Minibinder variants against a Dabb family protein

The target was a Dabb family protein from Bacteroidota.

Target sequence: MTAPSPQDLFVHHVLFYAPANASEADKAKLLEGLHILRGVPSIQLSHIGTPAATHRDVIERTYTYSWLCFFASAQDEESYQTHPLHDEFRTTYAPYWEKVVIYDAIGPTYGSKPAQQVGDVEGR

Starting binder sequence: MSEEELERLFKQFLIYLGSRGLSLEKFLAIFREFVEFYFKKYLPENVEEKVEAYVRYARANFEEYVRRGKREGRRLQV

None of these binders was made or assayed; all structures and binding effects are computed predictions.

Round 1 introduced I30R in the binder's second helix. The starting design could not be placed reliably on the target, so I30 had no assignable contacts. The variant was predicted to gain a great deal of affinity and became the working design. R30 lay against target T82 and formed a salt bridge with target D87. That charge pairing, which isoleucine cannot offer, probably helped fix the binder in one orientation.

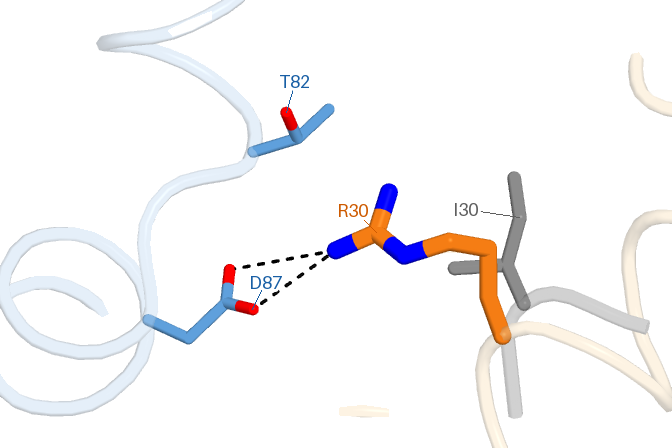
I30R with target T82 and D87, showing the old side chain in gray, the new one in orange and target residues in blue. Throughout, dashed lines are the polar contacts of just the one model drawn; some don't hold up in repeat predictions, and the text doesn't count them.

Round 2 tried R30K, keeping the charge of the arginine that touched target T82 and D87. Its predicted affinity came out behind that of the working design. K30 only grazed T82, and the salt bridge was gone. Positive charge alone seemed insufficient without arginine's longer reach and broad guanidinium group.

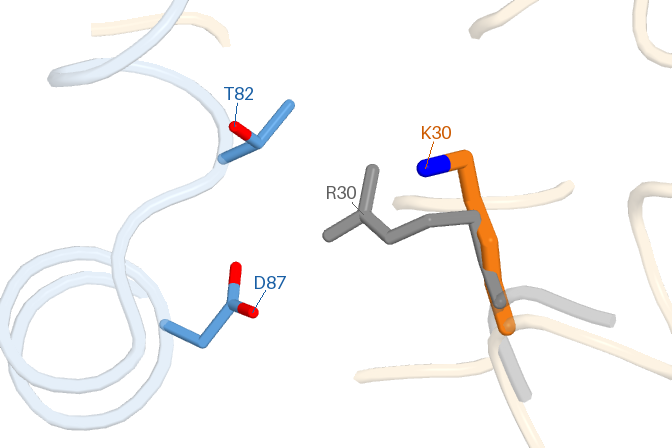
R30K beside target T82 and D87.

Round 3 made V78Y at the binder's C-terminus. The valine nestled among target F16, F89, W97 and V100, and its backbone hydrogen-bonded to target H12. With tyrosine, the complex was expected to be much less stable. No dependable binding arrangement emerged, perhaps because this hydrophobic pocket could not accommodate a large ring with a polar tip.

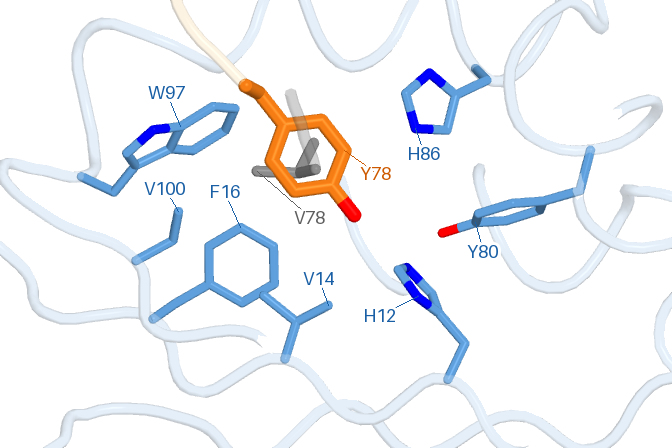
V78Y among target residues including H12, F16, W97 and V100.

Round 4 placed L76A in the third helix, where the leucine's only contact was a backbone hydrogen bond to target R90. The mutation yielded a far looser binder in the prediction, with no settled position on the target. Alanine has the same backbone, so the contacts did not explain the loss. The leucine side chain may have helped position the binder's tail.

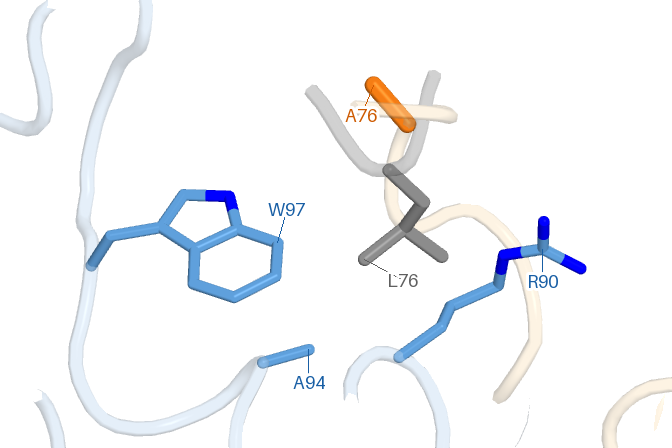
L76A near target R90, A94 and W97.

Round 5 tested the neighboring mutation R75G. The arginine side chain hydrogen-bonded to the backbone of target A94 and W97 and rested on target E98, while its own backbone bonded to W97. The change was predicted to strongly disfavor complex formation. G75 kept only the backbone bond, and binder Q12 lost contact with target A94. A new salt bridge from binder R20 to target E78 and a backbone hydrogen bond from binder V78 to target Y80 did not compensate. Glycine probably both removed an anchor and loosened the helix.

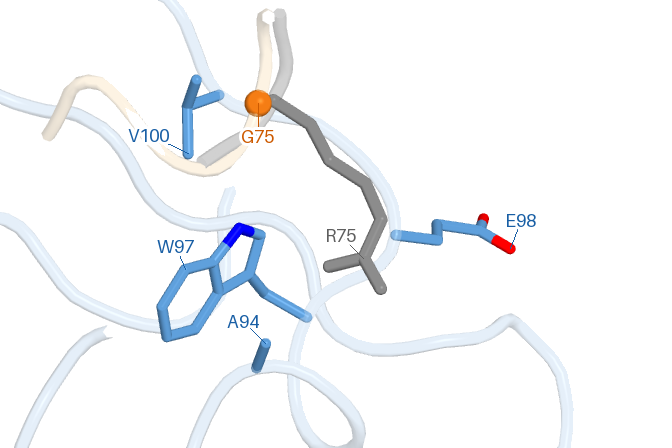
R75G with target A94, W97, E98 and V100.

Round 6 made Y16E in the first helix, where the tyrosine lay against target R90 and hydrogen-bonded to it. The variant was expected to bind far less tightly than the working design, and its placement was uncertain. Although glutamate can pair with arginine, it likely lacked the reach and flat surface that the tyrosine supplied.

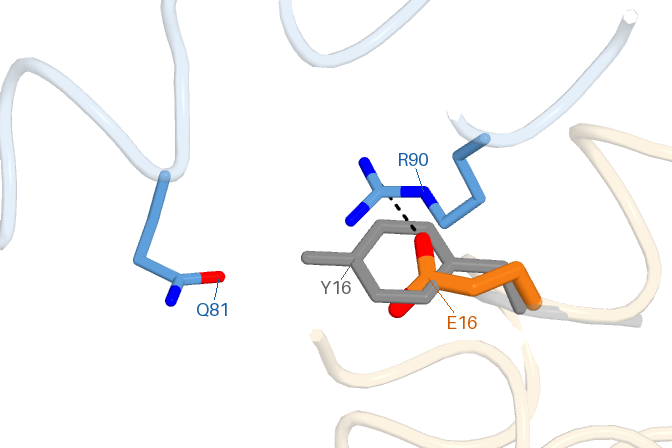
Y16E beside target Q81 and R90.

Round 7 tried L76Y, replacing the leucine whose backbone bonded to target R90. The variant was predicted to lose affinity. Y76 kept that bond and added packing against target R90 and A94, but binder Q12 lost target A94 and binder R75 lost target E98. The ring seemed to make its contacts at the expense of other residues.

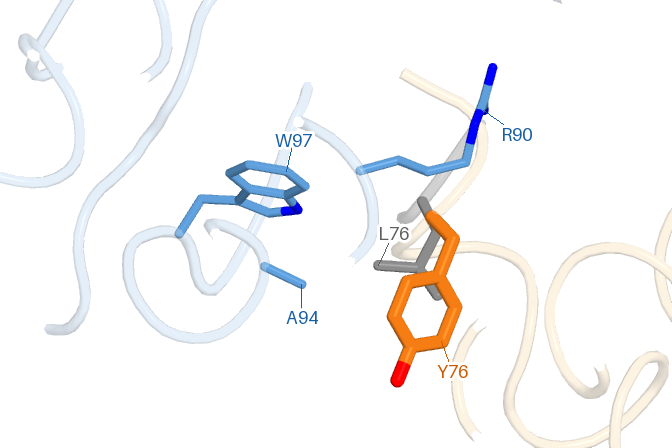
L76Y near target R90, A94 and W97.

Round 8 introduced F13R in the first helix, where the phenylalanine rested on target D87 and T91. Its computed affinity fell far behind the working design's, and no reliable complex was obtained. Despite the nearby aspartate, this site probably needed nonpolar packing. Binder R30 already paired with D87, and another positive charge near target R90 may have been repelled.

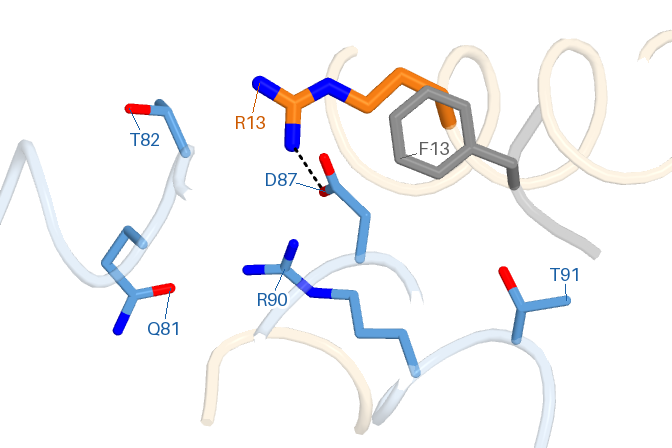
F13R among target residues including D87, R90 and T91.

Round 9 made L76W, again at the leucine that met target R90 only through its backbone. The modelled complex was much less stable. W76 retained the bond and leaned on target R90 and A94. Binder R75 gained contact with A94 as binder Q12 lost it, and binder R30 came close to the like charge of target R90. Since alanine, tyrosine and tryptophan all trailed leucine, a medium-sized aliphatic side chain appeared to fit best.

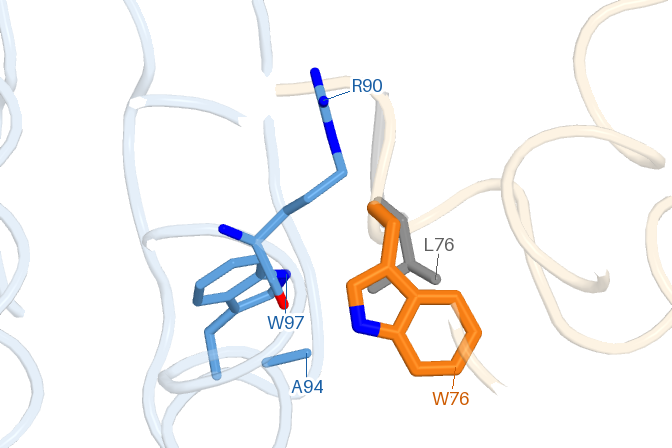
L76W near target R90, A94 and W97.

Round 10 tested F13N, exchanging the ring on target D87 and T91 for a small amide. This was predicted to weigh heavily against complex formation. N13 made no lasting target contact, the salt bridge from binder R30 to target D87 broke, and binder Q12 left target A94. Binder F37 and L76 did gain packing on target P84 and R90, respectively. Nonpolar bulk at position 13 may have supported the adjacent salt bridge as well as covering T91.

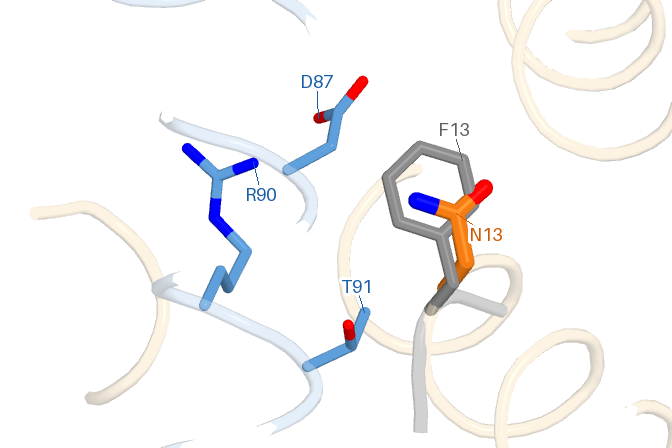
F13N with target D87, R90 and T91.

Round 11 made R30M at the arginine that touched target T82 and paired with target D87. The variant was expected to bind much more weakly than the working design. M30 had no persistent contact with the target, and binder Y16 lost its hydrogen bond to target R90. Taken with the lysine result, this suggested that the position needed reach and charge together.

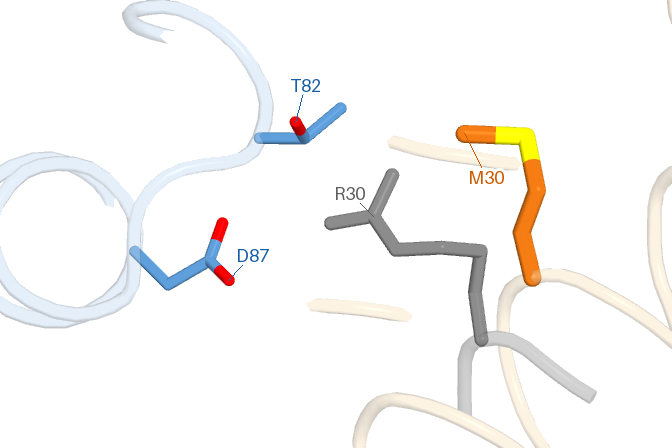
R30M beside target T82 and D87.

Round 12 tried F13M, replacing the phenylalanine on target D87 and T91 with a flexible thioether. The mutation yielded a tighter predicted binder and joined I30R in the working design. M13 kept both contacts, and binder L9 now reached target T92. Methionine probably preserved the nonpolar packing that arginine and asparagine could not, while letting the helix settle more comfortably than the rigid ring had.

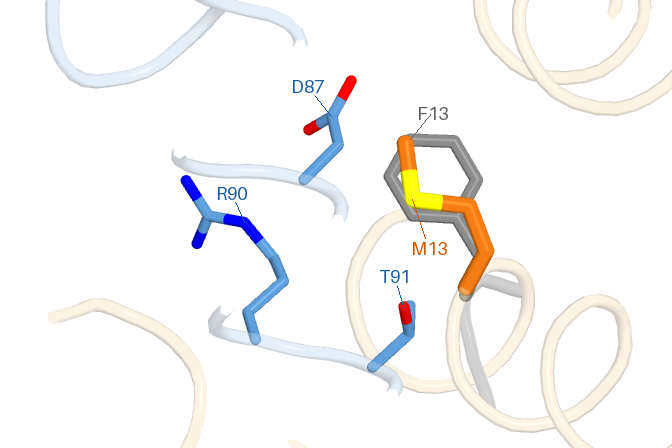
F13M with target D87, R90 and T91.

Round 13 repeated Y16E, now alongside M13, with the tyrosine still packed against and hydrogen-bonded to target R90. The variant was again predicted to suffer a large loss of affinity and had no well-defined binding mode. The change at position 13 had apparently not eased the dependence on tyrosine.

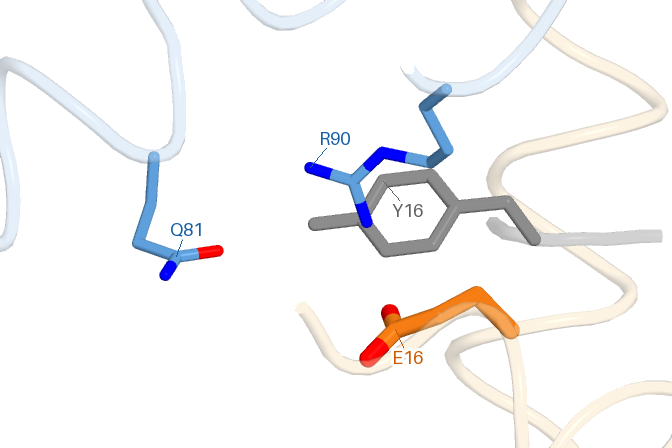
Y16E in the M13 design, beside target Q81 and R90.

Round 14 made Y16I at the same partner of target R90. Its modelled affinity came out far below that of the working design. I16 still touched R90 but could not hydrogen-bond to it. Binder L9 and Q12 lost target T92 and A94, respectively, while binder R75 gained packing on A94. Binder V78 picked up target V14 and switched its backbone bond from target Q81 to Y80. Packing alone seemed inadequate at position 16, where tyrosine combined a ring with a hydroxyl.

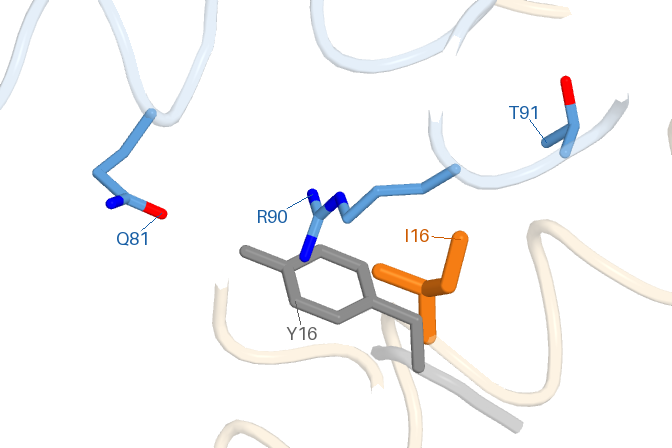
Y16I with target Q81, R90 and T91.

Round 15 introduced Y38M in the second helix, where the tyrosine only brushed target E88. With methionine, the complex was predicted to be more stable, and the mutation was carried into the working design. M38 packed against E88, as did binder F34 and F37, and F37 also met target P84. Binder Q12 lost target A94, and binder R75 lost target E98. The slimmer chain likely let the second helix sit closer to the target, outweighing those losses.

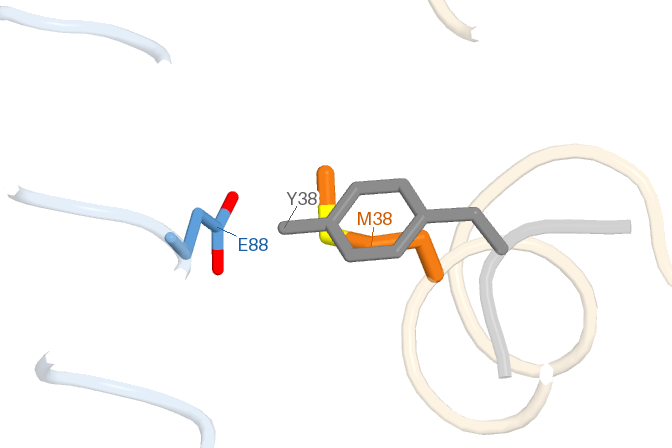
Y38M beside target E88.

Round 16 tested M38V, shortening the side chain that lay on target E88. The change was predicted to disfavor complex formation, so methionine stayed. V38 had no consistent target contact, and binder F34 and Y42 both lost their packing on E88. Valine was probably too short to span the gap, and its beta-branched shape is also less suited to a helix.

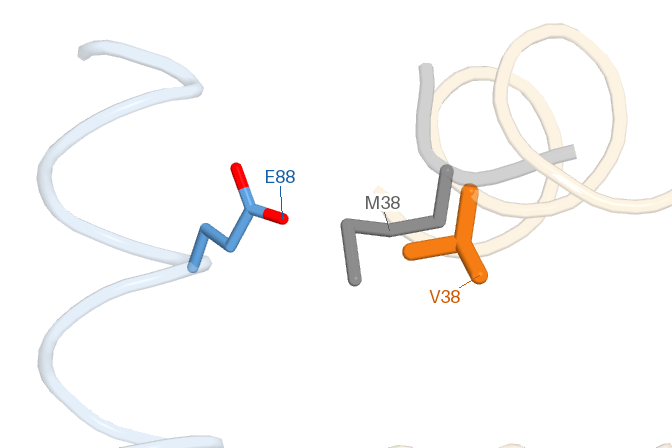
M38V beside target E88.

The best design overall carried I30R, F13M and Y38M. It was predicted to bind far better than the start, with a confidently modelled interface.

Final binder sequence: MSEEELERLFKQMLIYLGSRGLSLEKFLARFREFVEFMFKKYLPENVEEKVEAYVRYARANFEEYVRRGKREGRRLQV

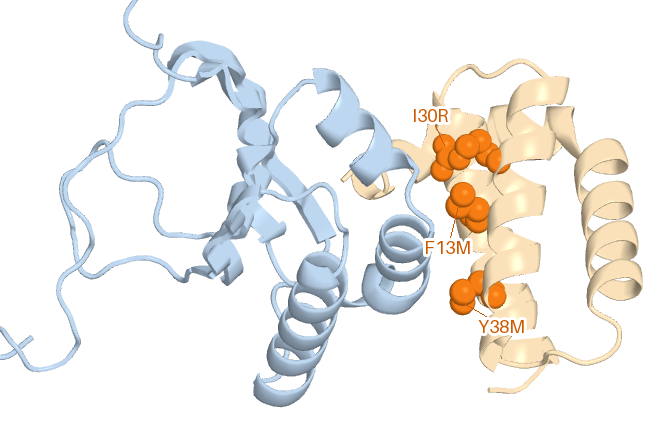
The whole final complex, with the target in pale blue, the binder in pale orange and side chains that differ from the start as orange spheres.

The predictions favored a binder that covered the target's helical surface from T82 to A94 and tucked its tail into the pocket of target F16, F89, W97 and V100. The main polar anchors were arginine at binder position 30 for target D87, tyrosine at 16 for target R90, and arginine at 75 for the backbone of target A94 and W97. Flexible nonpolar methionines suited binder position 13, over target D87 and T91, and position 38, over target E88. Binder F34, F37, K41 and Y42 also engaged E88, with K41 forming a salt bridge, though none of these was varied. In the tail, the preferred residues were a medium-sized leucine at 76 and a compact valine at 78.

On the binder, the predictions argued against aromatic bulk at 76 or 78, stripping the side chain at 75 or 76, polar or charged residues at 13, and a short branched residue at 38. They also disfavored replacements for R30 or Y16 that kept only part of the original chemistry. Added contacts were no guarantee of better predicted binding, so each mutation had to be judged across the whole interface.